The target, the Bacteroidota regulatory protein RecX: MKTERAYSIEEAKRKLEGYCAYQDRCHKEVVAKLREMRMIPEAIDQIVVHLIQENFLNEERFAQSFARGKFSIKKWGRNRIVSELKQRNISKYNIATALKEIDPEDYLKTLDALAEKRLAQITERNPQKRKKKLADYLLYRGWESHLVYEKLKELVP

The starting design, an 80-residue minibinder: MVEEYIEIFEEALENEDLLNEAEDEAEDLVYELKDEAEDEDPEILAKLVDVLNSEDSIEKFVELMKDHPDEIERLLEKLQ

Predicted structure:
């Protein structure tokens, strides 16, 4: 963008409609985008209300899409999905709804596959160091510690 | 290889539609570099851990690559 003039409220509405239509956005992202565009707080409130009323902005839908995508594509565990949604100021109720998008059987199967794949990539030969590398990786991706340590006992006895 | 990653991540910083995927890709790469650095380079290890704990991780990773290109290149080559 090469223009230096401020956005009108109507220009900002159209831009944010496109921003939200490209992918689901949370309230925090929308406000941050509008601040980057140098909109004043009253204008931001008006635009956010518009986006909500026209269903461009829906935090339940955002949370559900986020959980599905991060689990299915990036193989994140629930702890990390929850942490990332909390950082985006998503309510505990919308977080709970989002976690229901993850099938419990698929969750455990994904952990199994991820752990086995990661273990095959670890070149370390010392069993205790291999356990630590695998545990640190799975915990960092947000898998629950009780699941991680049970998997370690199965794969690195 | 370092120069290519710098270009990729700088482009993502300028294009919000690319930023989410770029953040995930940068995180995966930084984690692999951290894993390689654990027994070899404590100074770079500390910087990689700082990147992983940061909210502006892409910016910090780009700065790290620009400040320590030879060290990062060595780690990247080990991943190949």
């Amino acid at each position: 963008m090469k223009t230096e003039r401020a956005y009108s409220i109507e220009e900002a509405k159209r831009k944010l409609e496109g921003y939200c239509a490209y992918q689901d956005r949370c309230h925090k992202e929308v406000v941050a985008k509008l601040r980057e565009m140098r909109m004043i707080p009253e204008a931001i409130d008006q635009i956010v209300v518009h986006l909500i009323q026209e269903n461009f902005l829906n935090e339940e839908r955002f949370a559900q899409s986020f959980a599905r995508g991060k689990f299915s594509i990036k193989k994140w565990g629930r702890n990390r999905i929850v942490s990332e949604l909390k950082q985006r100021n998503i309510s505990k109720y919308n977080i709970a709804t989002a976690l229901k998008e993850i099938d419990p059987e698929d969750y455990l199967k994904t952990l199994d596959a991820l752990a086995e794949k990661r273990l095959a990539q670890i070149t370390e030969r010392n069993p205790q160091k291999r356990k630590k590398k695998l545990a640190d990786y799975l915990l960092y991706r947000g898998w629950e510690s009780h699941l991680v340590y049970e998997k370690l006992k199965e794969l690195v006895p | 290889m370092v120069e290519e990653y710098i270009e990729i991540f700088e482009e993502a910083l300028e294009n919000e539609d690319l930023l989410n995927e770029a953040e995930d890709e940068a995180e995966d790469l930084v984690y692999e570099l951290k894993d390689e650095a654990e027994d070899e380079d404590p100074e770079i290890l500390a910087k990689l851990v700082d990147v992983l704990n940061s909210e502006d991780s892409i910016e910090k990773f780009v700065e790290l690559m620009k400040d320590h290109p030879d060290e990062i290149e060595r780690l990247l080559e080990k991943l190949q």

The site on RecX is mostly helical and rich in lysine, arginine and tyrosine. The binder meets it with an acidic second helix, which runs from target Lys33 and Tyr22, past Lys70 and Arg80, to Tyr137, Tyr140 and Lys133. Nothing here has been assayed: the structures and all effects on binding are a model's predictions. Each mutant is compared with its parent, the best design up to that point.

What happens with p.Glu27Trp + p.Tyr31Val, in the middle of that helix? The mutant is expected to be a weaker binder. In the parent, Glu27 forms a salt bridge with target Arg80 and a hydrogen bond with target Tyr140, while Tyr31 lies against target Tyr137 and Tyr140. The mutant cannot be placed reliably, and losing either the charge or the ring could be responsible.

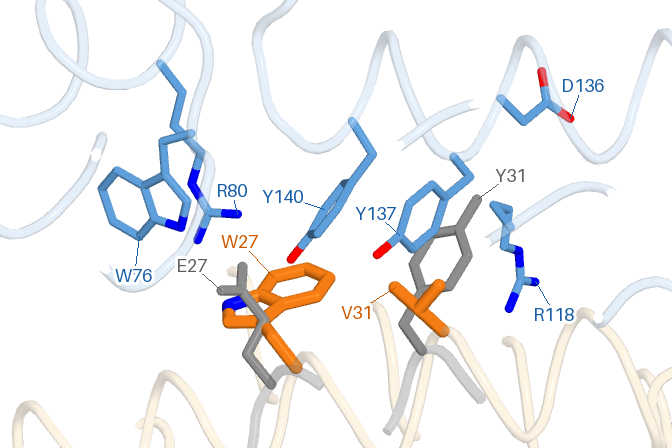
Here p.Glu27Trp + p.Tyr31Val is overlaid on the parent's pose, with old side chains gray, new ones orange and target residues, including Arg80, Tyr137 and Tyr140, blue. Throughout, dashed lines are the polar contacts of just the one model drawn; the description keeps to bonds found in a majority of the models.

How about p.Glu27Gln + p.Tyr31Phe, at the same positions? This is also predicted to weaken binding, and its placement is uncertain. The shapes change little, but glutamine cannot form the salt bridge to target Arg80, and phenylalanine lacks the hydroxyl that bonds to the target backbone at Asp136 and Tyr137. The two effects cannot be separated here.

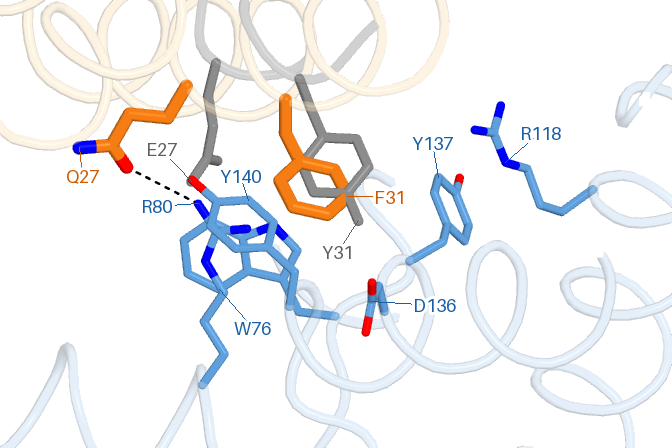
The mutations p.Glu27Gln + p.Tyr31Phe appear with target Arg80, Asp136, Tyr137 and Tyr140.

What does p.Asp17Asn + p.Glu32Leu do? It is predicted to strengthen binding and becomes the parent. Asn17 stays against target Tyr22 and adds a hydrogen bond to target Arg25. Where Glu32 only grazes target Arg118, Leu32 rests on both Arg118 and Tyr137, plausibly because leucine suits their nonpolar surfaces. Elsewhere, binder Glu16, Asn20 and Asp24 pick up target Tyr19, Glu29 and Trp76 respectively, while binder Glu27 lets go of target Tyr140.

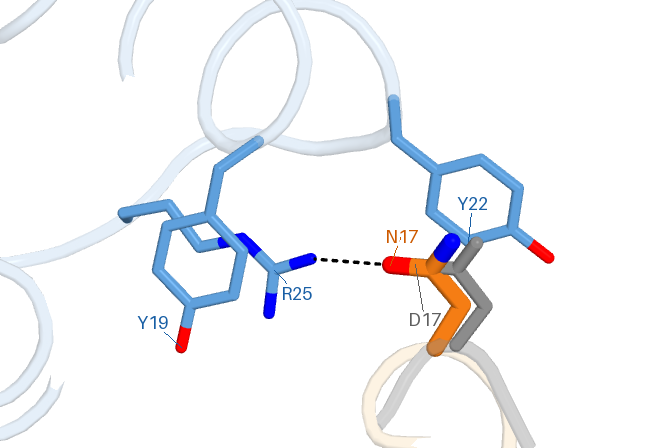
The mutation p.Asp17Asn is shown with target Tyr19, Tyr22 and Arg25.

Where does p.Glu16Asn + p.Asp35Phe lead? To a far poorer predicted binder, with no dependable pose. The parent's Glu16 pairs with target Lys33, and its Asp35 with target Arg118 and Lys133. Removing both acids may loosen the helix at both ends of the site.

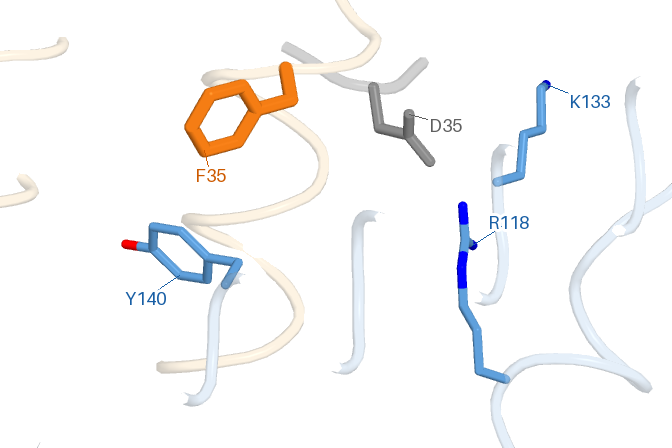
Target Arg118, Lys133 and Tyr140 are drawn around p.Asp35Phe.

What would you expect of p.Asn20Ile + p.Tyr31Glu? It is predicted to weaken binding greatly, and no convincing complex emerges. Isoleucine cannot reproduce the hydrogen bond from binder Asn20 to target Glu29. Glutamate at 31 gives up ring packing against the target's tyrosines and might also be repelled by target Asp136.

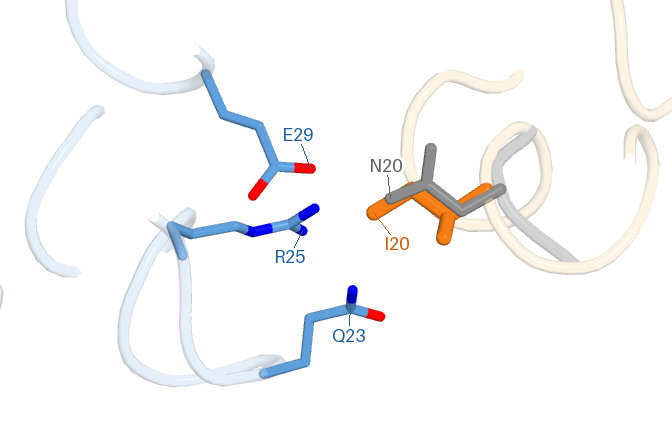
The mutation p.Asn20Ile is overlaid on the parent's pose, with target Gln23, Arg25 and Glu29.

And p.Asp35Ser + p.Glu38Asp, which shortens two side chains? This is expected to be a much weaker binder. The parent's Asp35 and Glu38 both form salt bridges with target Lys133, and Asp35 also reaches target Arg118. The replacements may fall short of these partners, though the modelled pose is too doubtful to tell.

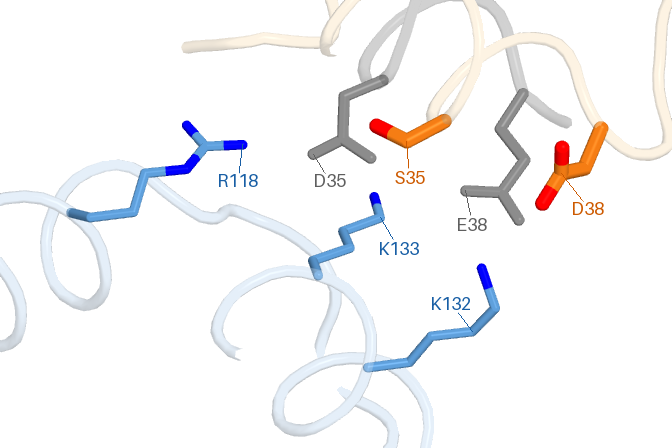
The pair p.Asp35Ser + p.Glu38Asp appears with target Arg118, Lys132 and Lys133.

How does p.Tyr31Ser + p.Leu32Lys fare? It is a far poorer predicted binder. The binder sits differently, and neither new residue keeps a consistent hold on RecX. Serine is probably too small to cover target Tyr137 and Tyr140, and lysine would bring a positive charge to where leucine rests on target Arg118.

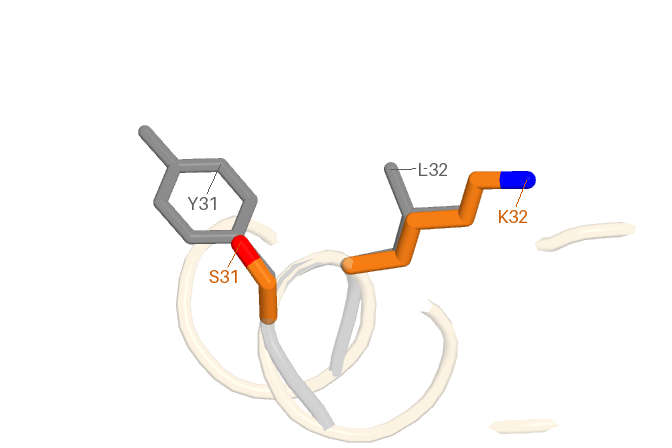
For p.Tyr31Ser + p.Leu32Lys, the parent is overlaid on the new pose, with no target residue near enough to draw.

What follows from p.Tyr31Phe + p.Asp35Gln? The mutant is expected to be a stronger binder, and both mutations are kept. Phe31 gives up the hydrogen bond to target Asp136 but nestles against that residue and target Tyr137 and Tyr140, so the hydroxyl seems dispensable here. Gln35 replaces salt bridges with hydrogen bonds to target Arg118 and Lys133, and lies along that lysine. Binder Glu21 gains a salt bridge to target Lys74, while binder Glu38 loses its own to target Lys133.

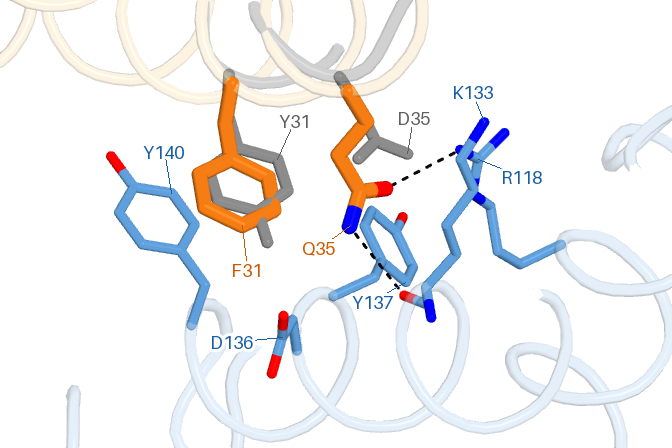
Target Arg118, Lys133, Asp136, Tyr137 and Tyr140 accompany p.Tyr31Phe + p.Asp35Gln.

What if the ring moves along one position, with p.Phe31Val + p.Leu32Phe? That is predicted to weaken binding sharply, leaving the pose unresolved. Valine likely fills less of the space by target Tyr137 and Tyr140, and a ring at 32, pointing elsewhere around the helix, may be unable to stand in.

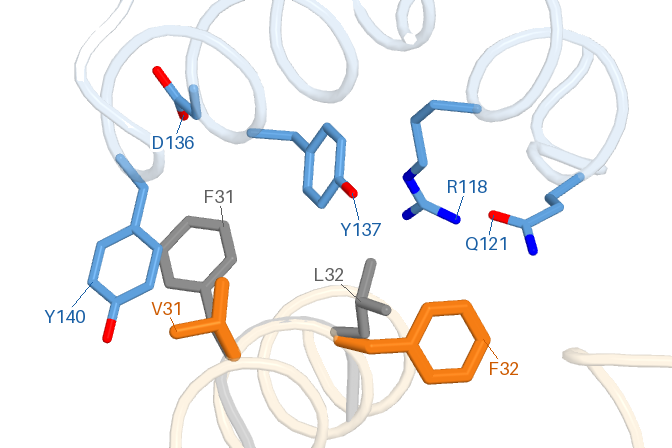
The pair p.Phe31Val + p.Leu32Phe is overlaid on the parent's pose, with target Arg118, Tyr137 and Tyr140.

Which way does p.Asp28Glu + p.Ile58Leu go? It is a better predicted binder and takes over as parent. The longer Glu28 keeps the salt bridge to target Arg141 and trades the one to target Arg80 for a hydrogen bond to target Tyr137. Binder Glu27 regains target Tyr140, although binder Asn17, Asn20 and Glu25 lose polar contacts. Position 58, on the fourth helix, has no lasting contact before or after, so Glu28 is the likelier cause, though it is not tested alone.

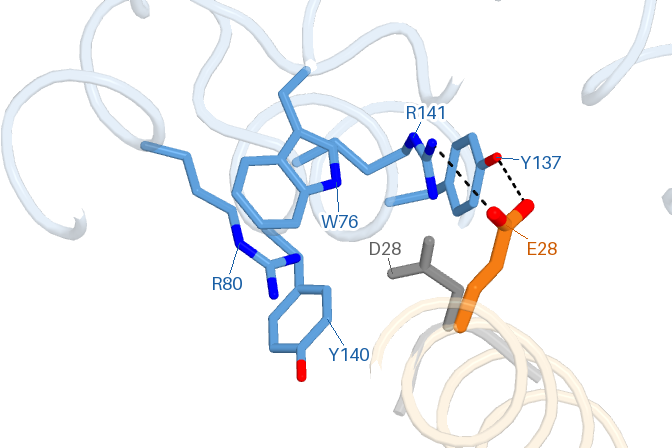
The mutation p.Asp28Glu is shown with target Arg80, Tyr137, Tyr140 and Arg141.

What comes of p.Asp24Pro + p.Phe31Trp? A far poorer predicted binder, whose position on RecX is unclear. The parent's Asp24 pairs with target Lys70 and leans on target Lys74 and Trp76. Proline removes that charge and tends to disrupt helices, while tryptophan may be too bulky for the place Phe31 occupies.

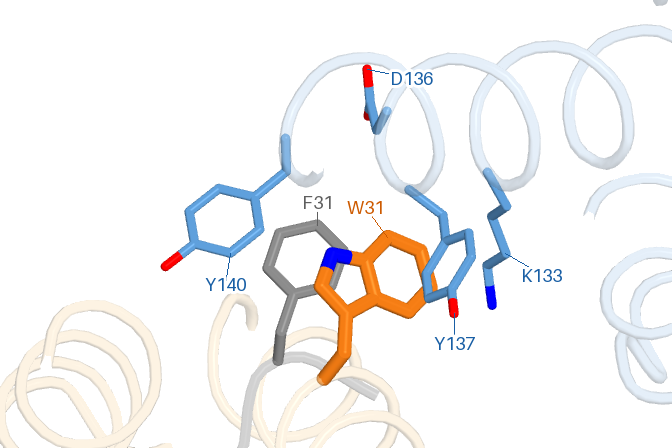
Target Lys133, Asp136, Tyr137 and Tyr140 are drawn around p.Phe31Trp.

How does p.Glu21Ser + p.Phe31Val compare? It is expected to be a much weaker binder and has no reliable pose. In this parent Glu21 only brushes target Lys74, whereas Phe31 presses against target Asp136, Tyr137 and Tyr140, which makes the missing ring the more plausible cause.

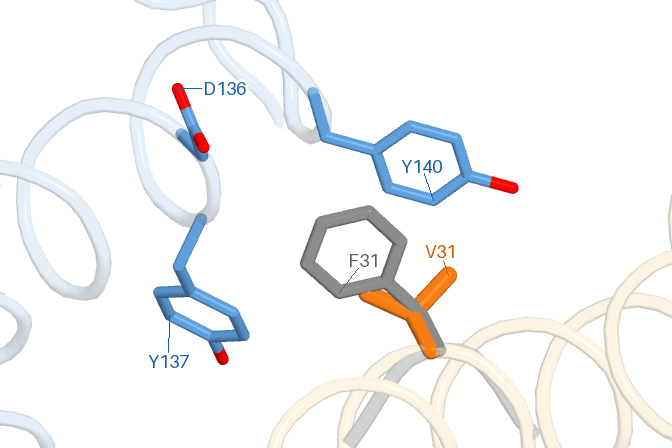
The mutation p.Phe31Val is overlaid on the parent's pose, with target Asp136, Tyr137 and Tyr140.

What is the effect of p.Glu16Thr + p.Glu28Tyr? The pair is predicted to weaken binding greatly. It removes the acids that pair with target Lys33 and Arg141, and tyrosine at 28 might crowd target Tyr137. With no trustworthy structure for the mutant, both explanations remain inferences.

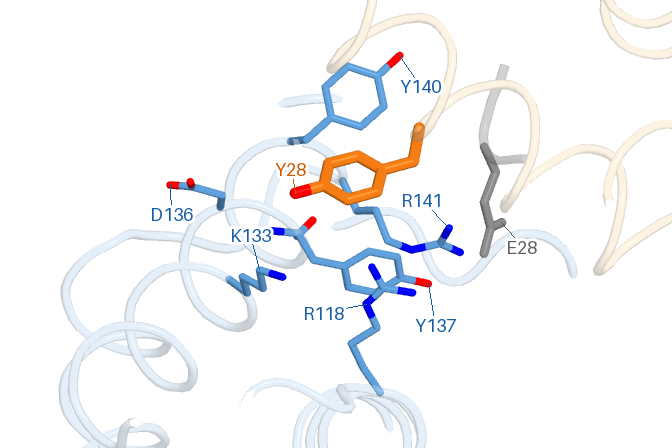
The mutation p.Glu28Tyr appears with target Arg118, Tyr137, Tyr140 and Arg141.

Suppose one amide becomes an acid and one acid an amide, as in p.Asn17Glu + p.Glu28Gln? The result is a far poorer predicted binder. Glu17 hardly reaches target Tyr22, and Gln28 only skims target Tyr137 and Arg141, without the parent's hydrogen bond or salt bridge. Binder Glu16 and Asp24 also slip off target Tyr19 and Trp76. Since glutamine matches glutamate in size, charge may be what matters at 28, though the mutation at 17 could contribute.

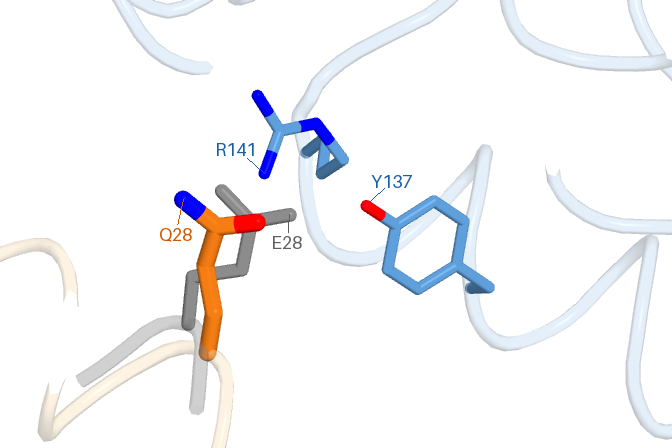
Target Tyr137 and Arg141 are shown beside p.Glu28Gln.

What about p.Phe31Met + p.Leu32Asp? This mutant is expected to be a much weaker binder, and it cannot be positioned with confidence. The parent's Phe31 and Leu32 both rest on target Tyr137. Methionine lacks a flat face and aspartate is short and charged, so that shared packing probably suffers.

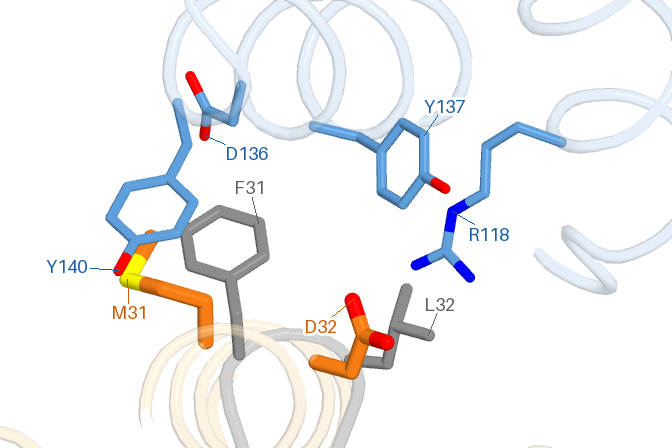
The pair p.Phe31Met + p.Leu32Asp is drawn with target Arg118, Asp136, Tyr137 and Tyr140.

How would you call p.Asn17Asp + p.Phe31Leu? It is predicted to weaken binding by a wide margin, with the pose left in doubt. Aspartate restores the starting residue beside target Tyr22. Leucine keeps position 31 hydrophobic but may match target Tyr137 and Tyr140 less well than a ring does. Either mutation could contribute.

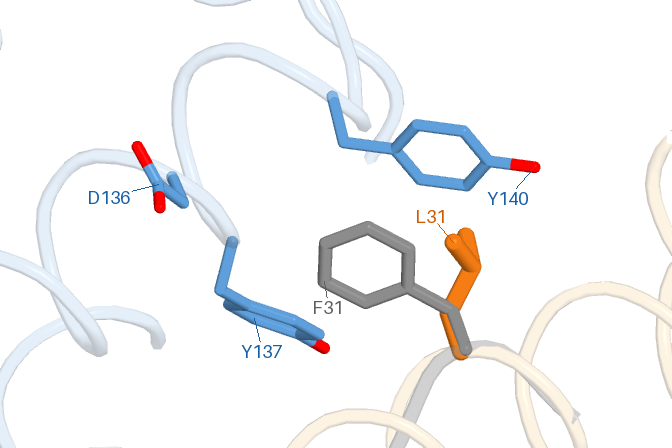
The mutation p.Phe31Leu is overlaid on the parent's pose, with target Asp136, Tyr137 and Tyr140.

What does p.Asn20Glu + p.Glu21Ser bring? It is predicted to strengthen binding and is kept. Where Asn20 has only glancing contacts, Glu20 forms salt bridges with target Lys70 and Arg88 and a hydrogen bond with target Gln23, which apparently outweigh the like charge of nearby target Glu29. Ser21 hydrogen-bonds to target Lys74, which the longer Glu21 scarcely engages in the parent.

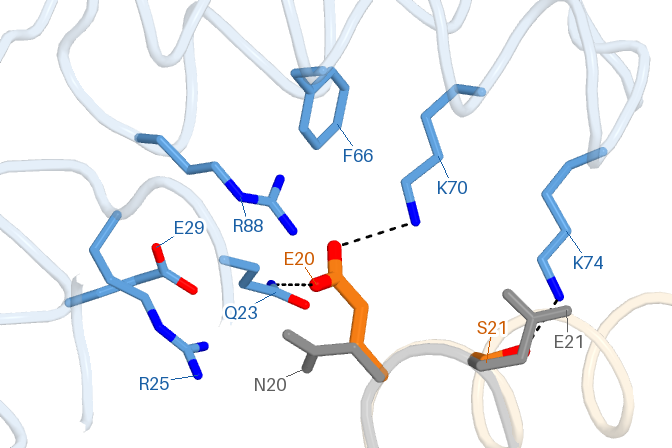
The mutations p.Asn20Glu + p.Glu21Ser appear with target Gln23, Glu29, Lys70, Lys74 and Arg88.

This mutant is the best design overall. Its interface is modelled with confidence, and it is expected to be a much stronger binder than the start, from which it differs by p.Asp17Asn + p.Asn20Glu + p.Glu21Ser + p.Asp28Glu + p.Tyr31Phe + p.Glu32Leu + p.Asp35Gln + p.Ile58Leu.

Its sequence is: MVEEYIEIFEEALENENLLESAEDEAEELVFLLKQEAEDEDPEILAKLVDVLNSEDSLEKFVELMKDHPDEIERLLEKLQ

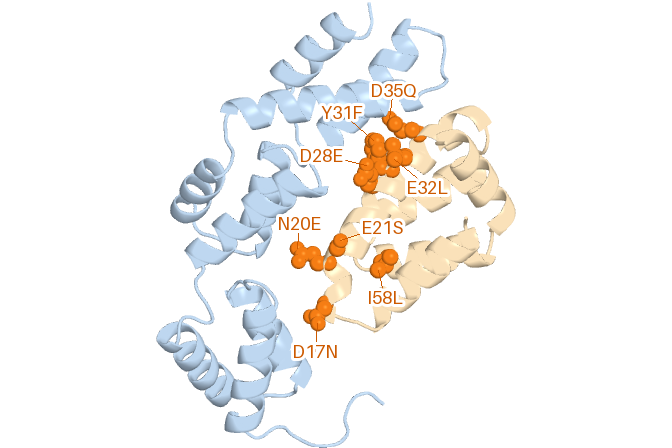
The whole final complex shows the target in pale blue and the binder in pale orange, with side chains that differ from the start as orange spheres.

So what does RecX want from a binder? The predictions favor a helix that sets acids against the target's basic residues: Glu16 for target Lys33, Glu20 for target Lys70 and Arg88, Asp24 for target Lys70, Glu27 for target Arg80 and Glu28 for target Arg141. Beside these they favor a hydrophobic patch, with a six-membered aromatic ring at 31 against target Tyr137 and Tyr140, and leucine at 32 against target Arg118 and Tyr137. Not every basic residue needs an acid: neutral Ser21 and Gln35 hydrogen-bond to target Lys74 and Arg118, while another neutral residue, Asn17, rests on target Tyr22.

The predictions disfavor mutants with anything tried at 31 other than phenylalanine or tyrosine, a charge in place of Leu32, proline at 24, or the acids at 16, 27 or 28 removed. Every mutant carries two mutations, so these preferences are better supported as a pattern than at any single position.